The target is a DUF982 domain-containing protein from the Rhizobium/Agrobacterium group.

Target sequence: MHNVIDVEFKMLWTAPVYLATSSRDGCLIQGPEDAIHFLSRRWPCERSSSYTRATEKCVAAVSHKIPVEASRAAFVIACLDAHLMSGSRSS

Starting nanobody, numbered sequentially: EVQLVESGGGLVQPGRSLTLSCAASGFDFILYYMGWYRQAPGKQRELVAAILGSDIYYADSVKGRFTISRDNAKNSIYLQMNSLRPEDTALYYCAAASRYDINRLYWGQGTQVTVSS

The predicted pose of the binder on its target:
Amino acid sequence: MHNVIDVEFKMLWTAPVYLATSSRDGCLIQGPEDAIHFLSRRWPCERSSSYTRATEKCVAAVSHKIPVEASRAAFVIACLDAHLMSGSRSS
Amino acid sequence: EVQLVESGGGLVQPGRSLTLSCAASGFDFILYYMGWYRQAPGKQRELVAAILGSDIYYADSVKGRFTISRDNAKNSIYLQMNSLRPEDTALYYCAAASRYDINRLYWGQGTQVTVSS
Repeated sequence: MHNVIDVEFKMLWTAPVYLATSSRDGCLIQGPEDAIHFLSRRWPCERSSSYTRATEKCVAAVSHKIPVEASRAAFVIACLDAHLMSGSRSS
Repeated sequence: EVQLVESGGGLVQPGRSLTLSCAASGFDFILYYMGWYRQAPGKQRELVAAILGSDIYYADSVKGRFTISRDNAKNSIYLQMNSLRPEDTALYYCAAASRYDINRLYWGQGTQVTVSS
């Protein structure tokens, strides 16, 4: 249901973020609204300063205060800081 | 092939400065998040600073003391570390992740920074 409605006004990043989490259920994050939902409801880690920054940037993007792509960068940085990708192991 | 080569580590006294360098090859900076992680003995590896384009992030523990930068002509990133403290002692790693596939993170070999009297 959400995907059918989101096409009209949902903010999208030029490329989504796919998280291959250790839970076997990958998550597709298409924009700052999806990111806010993931950060607030599905974040499996400590809420560090990178988490707080990502939340602030995504909220700002939804409010049209910053470019939408800036929220993507902040979200990705939070994911990298939290080691959410199972592939974050060394080479 | 992605390659990351760190340099610039060493032993310094508290309050001194060091500059770390990471030479990268095999990718375009515009397509990759790049950053510095560190791992102190007995601790988990932590993100210290990251850069993608003009978007820069610092961990709270280093904000105001460390500065990340890039030189596109040299395919390099740098970490200027000022006012070094003993708690900054760690193995520092350069890291890169594609903006399109953050599930594949690349690492350098690491460069040791030791801050001691």

None of these binders was made or tested; their structures and binding effects are all predictions.

## Design 1

Problem: What do Ile56Trp/Asn103Leu do to the starting nanobody, our first template?

Solution: They are expected to hurt. Binder Ile56 hydrogen-bonds through its backbone to target Arg53, and Asn103 to the target backbone at Tyr18 and Ala20. Leucine's side chain cannot hydrogen-bond, but the variant has no reliable pose, and neither mutation can be singled out.

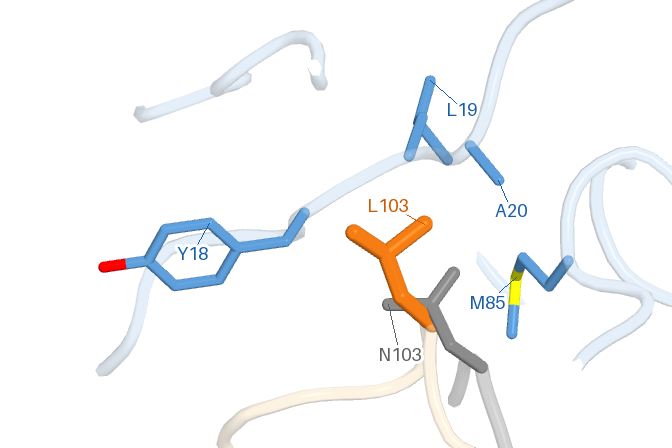
Asn103Leu, old side chain gray and new orange, with target Tyr18 and Ala20 in blue. Here and below, any dashes link polar atoms that lie close in one sampled model; a bond that most other predictions lack is treated as absent in the text.

## Design 2

Problem: Does Asp55Glu suit CDR2?

Solution: It is expected to help, and becomes the template. Aspartate forms a salt bridge with target Arg53; glutamate, one carbon longer, also reaches Lys57. That pairing probably outweighs the hydrogen bonds lost by binder Tyr37 and Tyr57.

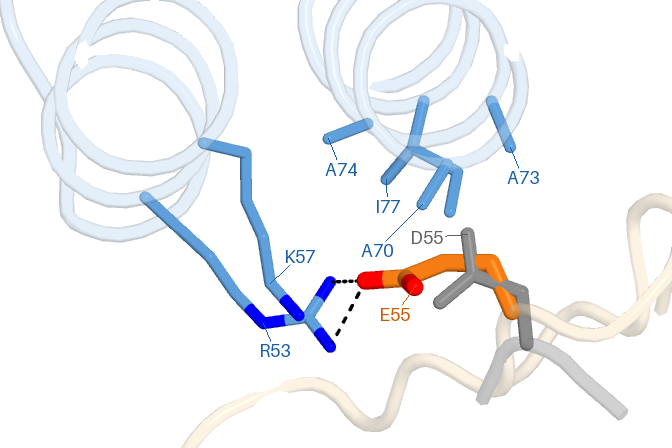
Asp55Glu with target Arg53 and Lys57.

## Design 3

Problem: How do Tyr33Trp/Asn103Met, in CDR1 and CDR3, fare?

Solution: The pair is expected to hurt badly. The original residues hydrogen-bond to target Arg72 and Tyr18, respectively. Their greasier replacements may disrupt those bonds, though the variant cannot be placed reliably.

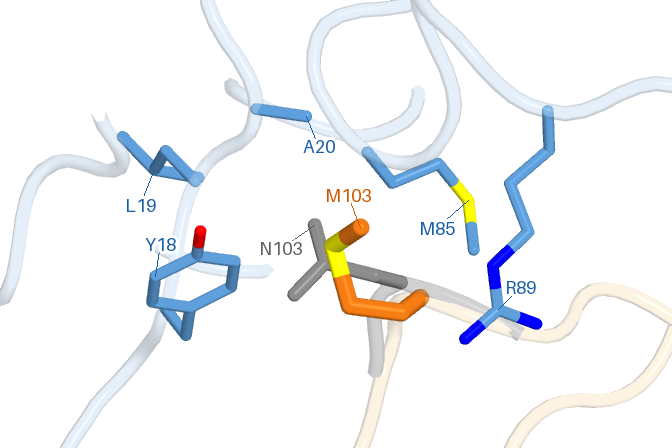
Asn103Met with target Tyr18 and Met85.

## Design 4

Problem: What about Ile102Thr in CDR3?

Solution: This is expected to help, and is carried forward. The smaller, more polar threonine keeps target Val76 and Met85 but gives up Val17, while binder Leu105 gains target Gly87. The contacts do not clearly explain the benefit.

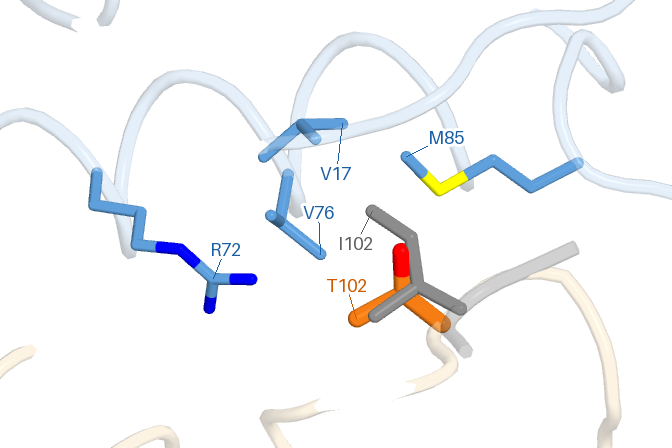
Ile102Thr with target Val17, Val76 and Met85.

## Design 5

Problem: What follows from Tyr33Phe/Leu52Ile?

Solution: Together they are expected to hurt. Isoleucine covers the same target residues as leucine, while phenylalanine, lacking a hydroxyl, loses the hydrogen bond to target Arg72. That is a plausible cause, though binder Asn103 also loses its bond to target Tyr18.

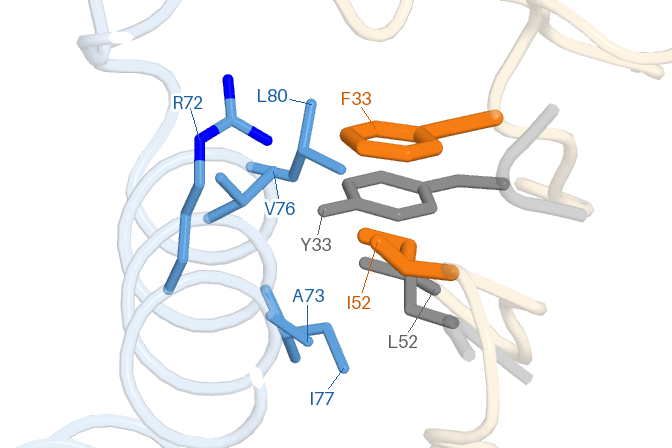
Tyr33Phe/Leu52Ile with target Arg72, Val76 and Ile77.

## Design 6

Problem: How does Asn103Gly affect the template?

Solution: Removing this side chain is expected to hurt. Asparagine bonds to the target's Tyr18 backbone and rests against Met85. Glycine only grazes them, and may also loosen the loop.

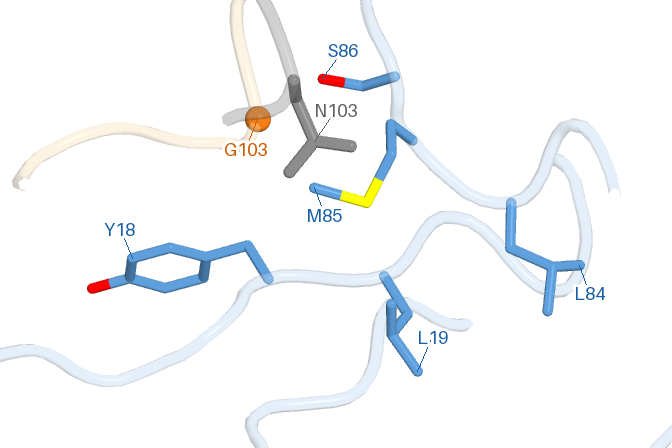
Asn103Gly with target Tyr18 and Met85.

## Design 7

Problem: What does Ala50Trp do in CDR2?

Solution: It is expected to hurt severely. Alanine just brushes target Ile77, and tryptophan yields no dependable pose. There is probably too little room beside this helix for a double ring.

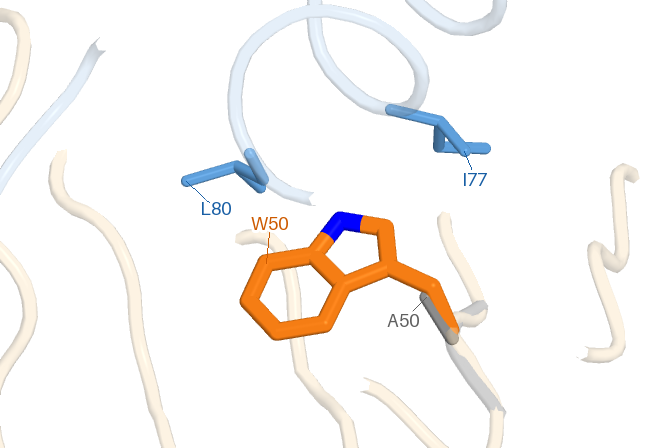
Ala50Trp laid onto the template's pose, with target Ile77 and Leu80.

## Design 8

Problem: How does Glu55Trp compare?

Solution: This swap is expected to hurt greatly. Glutamate pairs with target Arg53 and Lys57 while lying against Ala73 and Ile77. No convincing pose emerges with tryptophan, plausibly because it replaces a complementary charge with bulk.

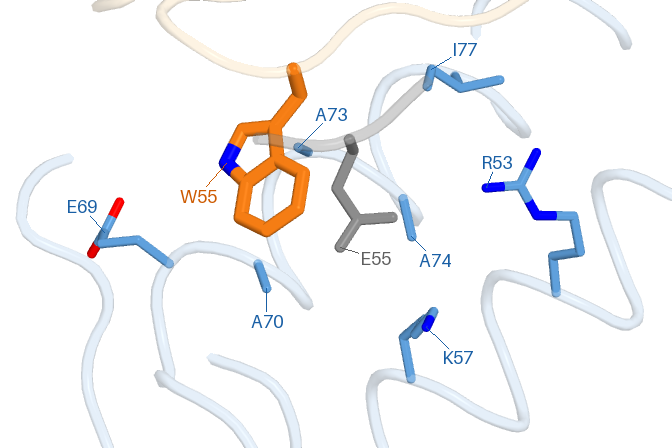
Glu55Trp with target Arg53, Lys57 and Ala73.

## Design 9

Problem: Does Leu105Phe suit CDR3?

Solution: It is expected to hurt substantially. Phenylalanine keeps target Leu80 and Gly87 and adds Ser86 and Ser88. However, binder Thr102 leaves target Val76, and binder Asn103 loses its Tyr18 bond, suggesting that the ring displaces the loop.

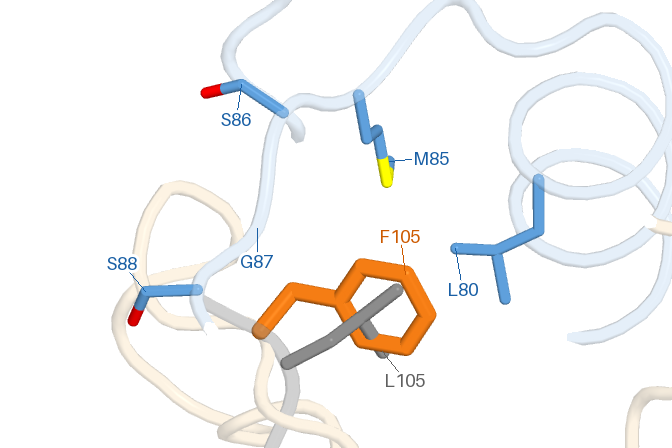
Leu105Phe with target Leu80, Gly87 and Ser88.

## Design 10

Problem: What happens with Asn103Asp?

Solution: The mutation is expected to hurt. Backbone bonds to target Ser86 and Gly87 replace the contacts with Tyr18 and Met85. Aspartate resembles asparagine in shape, but its side chain cannot donate a hydrogen bond, which may be what Tyr18's backbone needs.

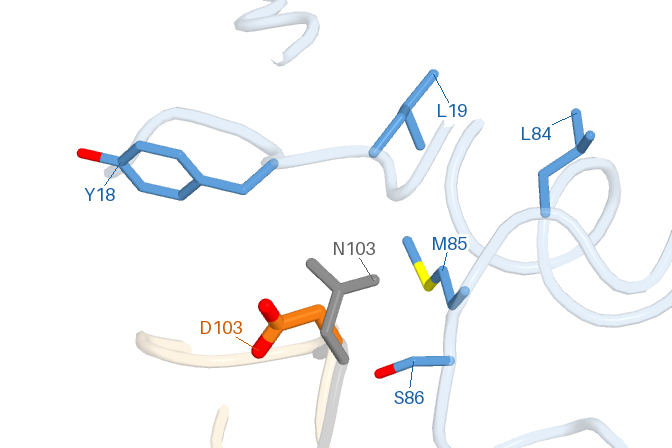
Asn103Asp with target Tyr18, Met85 and Ser86.

## Design 11

Problem: How does Thr102Tyr fare?

Solution: Tyrosine here is expected to hurt badly. It trades target Val76 and Met85 for Tyr18, whose hydrogen bond with binder Asn103 disappears. The ring seems too large for the space threonine occupies.

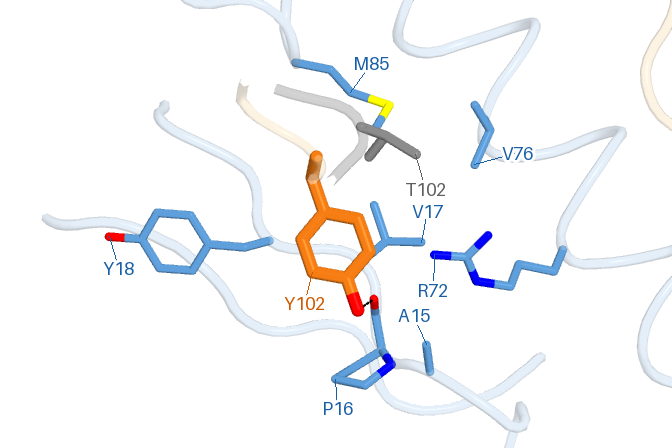
Thr102Tyr with target Tyr18, Val76 and Met85.

## Design 12

Problem: What do Tyr33Val/Arg99Lys do together?

Solution: They are expected to hurt. Valine touches target Val76 and Leu80 but loses tyrosine's Arg72 bond. Lysine keeps a backbone bond to Arg72 but drops the salt bridge to target Glu69. The pose also shifts, and either mutation could be responsible.

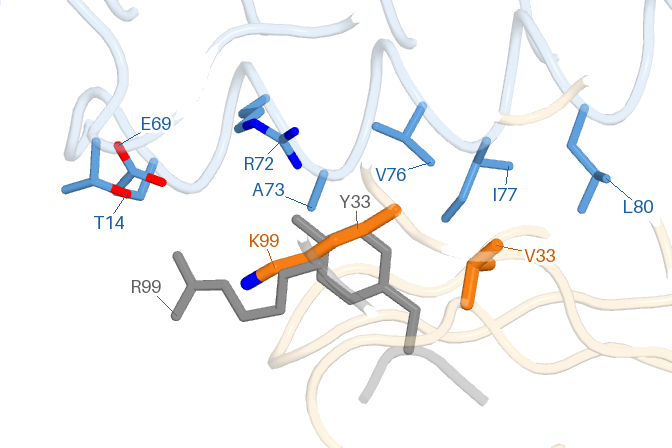
Tyr33Val/Arg99Lys with target Glu69, Arg72 and Val76.

## Design 13

Problem: What is the effect of Asn103Tyr?

Solution: It is expected to hurt considerably. Tyrosine lies against target Tyr18 without asparagine's hydrogen bond, and binder Thr102 slips off target Val76. A new backbone bond to target Ser86 apparently cannot compensate.

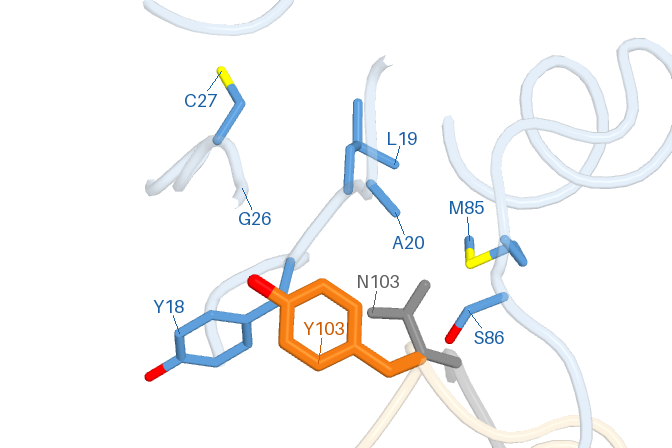
Asn103Tyr with target Tyr18 and Ser86.

## Design 14

Problem: What follows from Leu52Ile/Ala97Leu?

Solution: The pair is expected to help, and both join the template. Ile52 retains target Ala73, Val76 and Ile77, while Leu97 in CDR3 reaches target Leu80, where alanine has no stable contact. Binder Tyr37, Arg45 and Thr102 gain hydrogen bonds as Tyr57 and Asp60 lose theirs. Added hydrophobic packing may explain the gain, but neither mutation is tested alone.

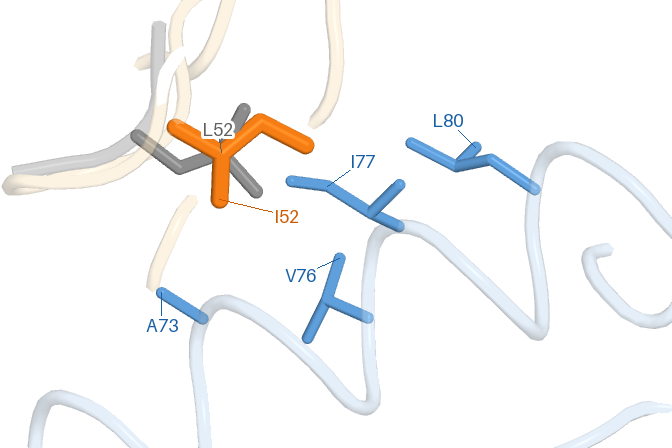
Leu52Ile with target Ala73, Val76 and Ile77.

## Design 15

Problem: What does Arg99Tyr do in CDR3?

Solution: It is expected to make little difference, so the template stays. Tyrosine keeps the backbone bond to target Arg72 and adds contacts with Thr14, Ala15 and Glu69. Extra contacts need not mean stronger predicted binding.

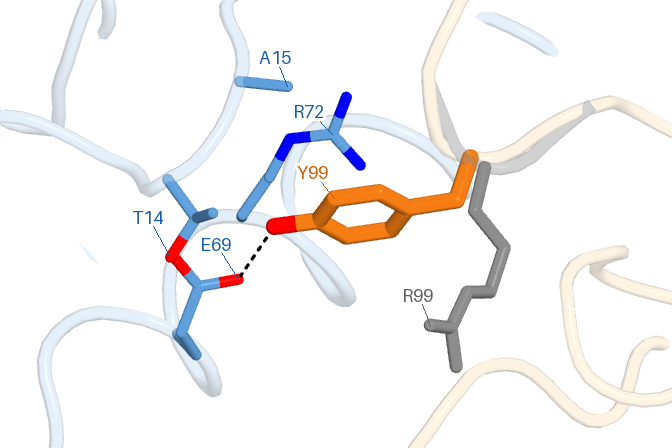
Arg99Tyr with target Thr14, Glu69 and Arg72.

## Design 16

Problem: How about its neighbor, Tyr100Ser?

Solution: This is expected to neither help nor hurt, and is not kept. Both residues merely skim target Ala15. Binder Leu105 loses its backbone bonds to target Ser86 and Ser88 at no apparent cost.

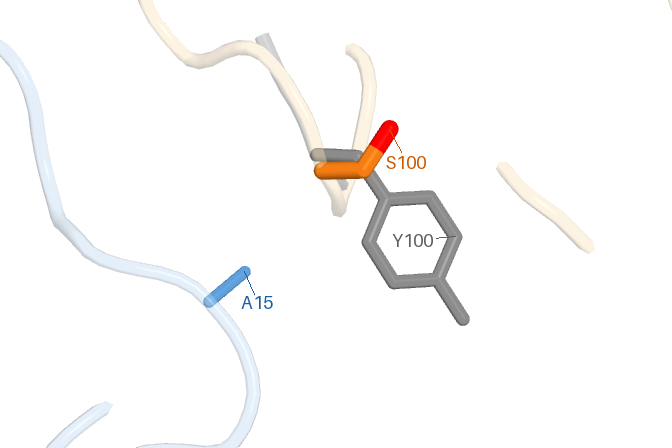
Tyr100Ser with target Ala15.

## Design 17

Problem: What happens with Ile52Gly?

Solution: Glycine is expected to hurt. Isoleucine covers target Ala73, Val76 and Ile77, whereas glycine scarcely reaches Ala73. Binder Tyr33 and Ala50 pick up some packing, but probably too little for this hydrophobic patch.

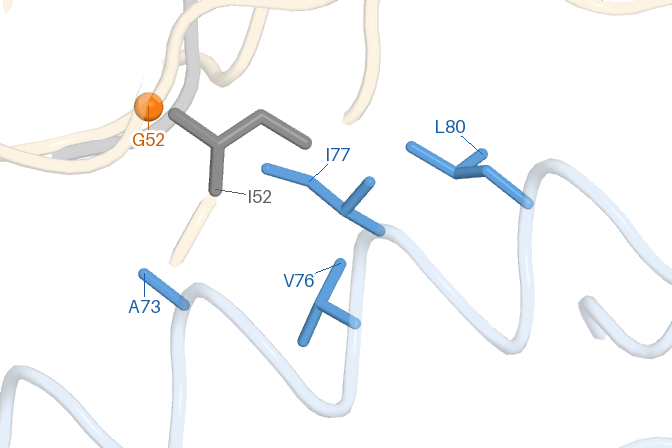
Ile52Gly with target Ala73, Val76 and Ile77.

## Design 18

Problem: How do Asp28Ile/Ser54Glu, in CDR1 and CDR2, fare?

Solution: They are expected to hurt. Position 28 has no lasting target contact either way, and Glu54 loses only serine's faint touch on target Ala70. The contacts leave this result unexplained.

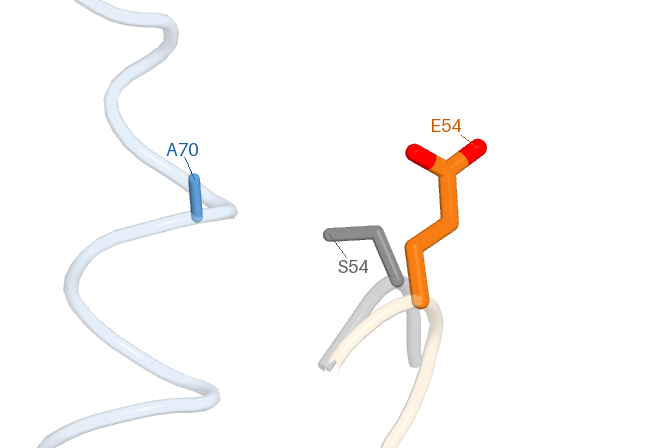
Ser54Glu with target Ala70.

## What the predictions favor

Design 14 is the best overall. It carries Leu52Ile/Asp55Glu/Ala97Leu/Ile102Thr and is predicted to be far better than the start, with moderate confidence in its modelled interface.

Final sequence: EVQLVESGGGLVQPGRSLTLSCAASGFDFILYYMGWYRQAPGKQRELVAAIIGSEIYYADSVKGRFTISRDNAKNSIYLQMNSLRPEDTALYYCAALSRYDTNRLYWGQGTQVTVSS

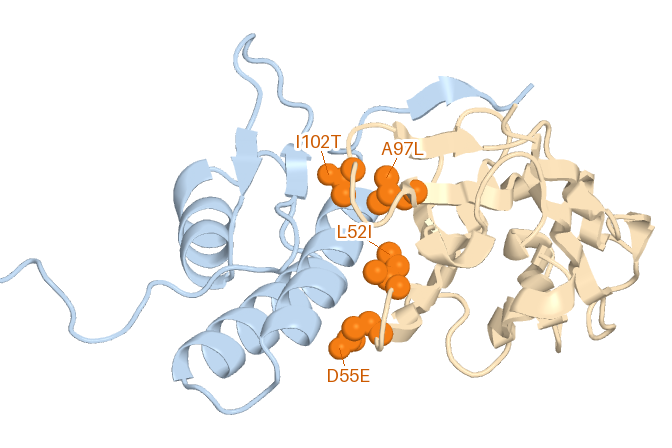
The final complex, target pale blue and binder pale orange, with mutated side chains as orange spheres.

The predictions favor aliphatic side chains against the target's helix: binder Ile52 over Ala73, Val76 and Ile77, and binder Leu97 and Leu105 on Leu80. Beside that patch, binder position 55 does best with glutamate, which reaches both target Arg53 and Lys57.

They also favor keeping binder Tyr33, which hydrogen-bonds to target Arg72, and compact polar residues at 102 and 103. In the final model, Thr102 bonds to the target's Tyr18 backbone while Asn103 rests against that residue. Every replacement tried for Asn103 is expected to hurt.

The substitutions to avoid are aromatic rings at binder positions 50, 55, 102, 103 and 105, and glycine at 52 or 103. Positions 99 and 100 appear more tolerant, at least of the single mutations tried.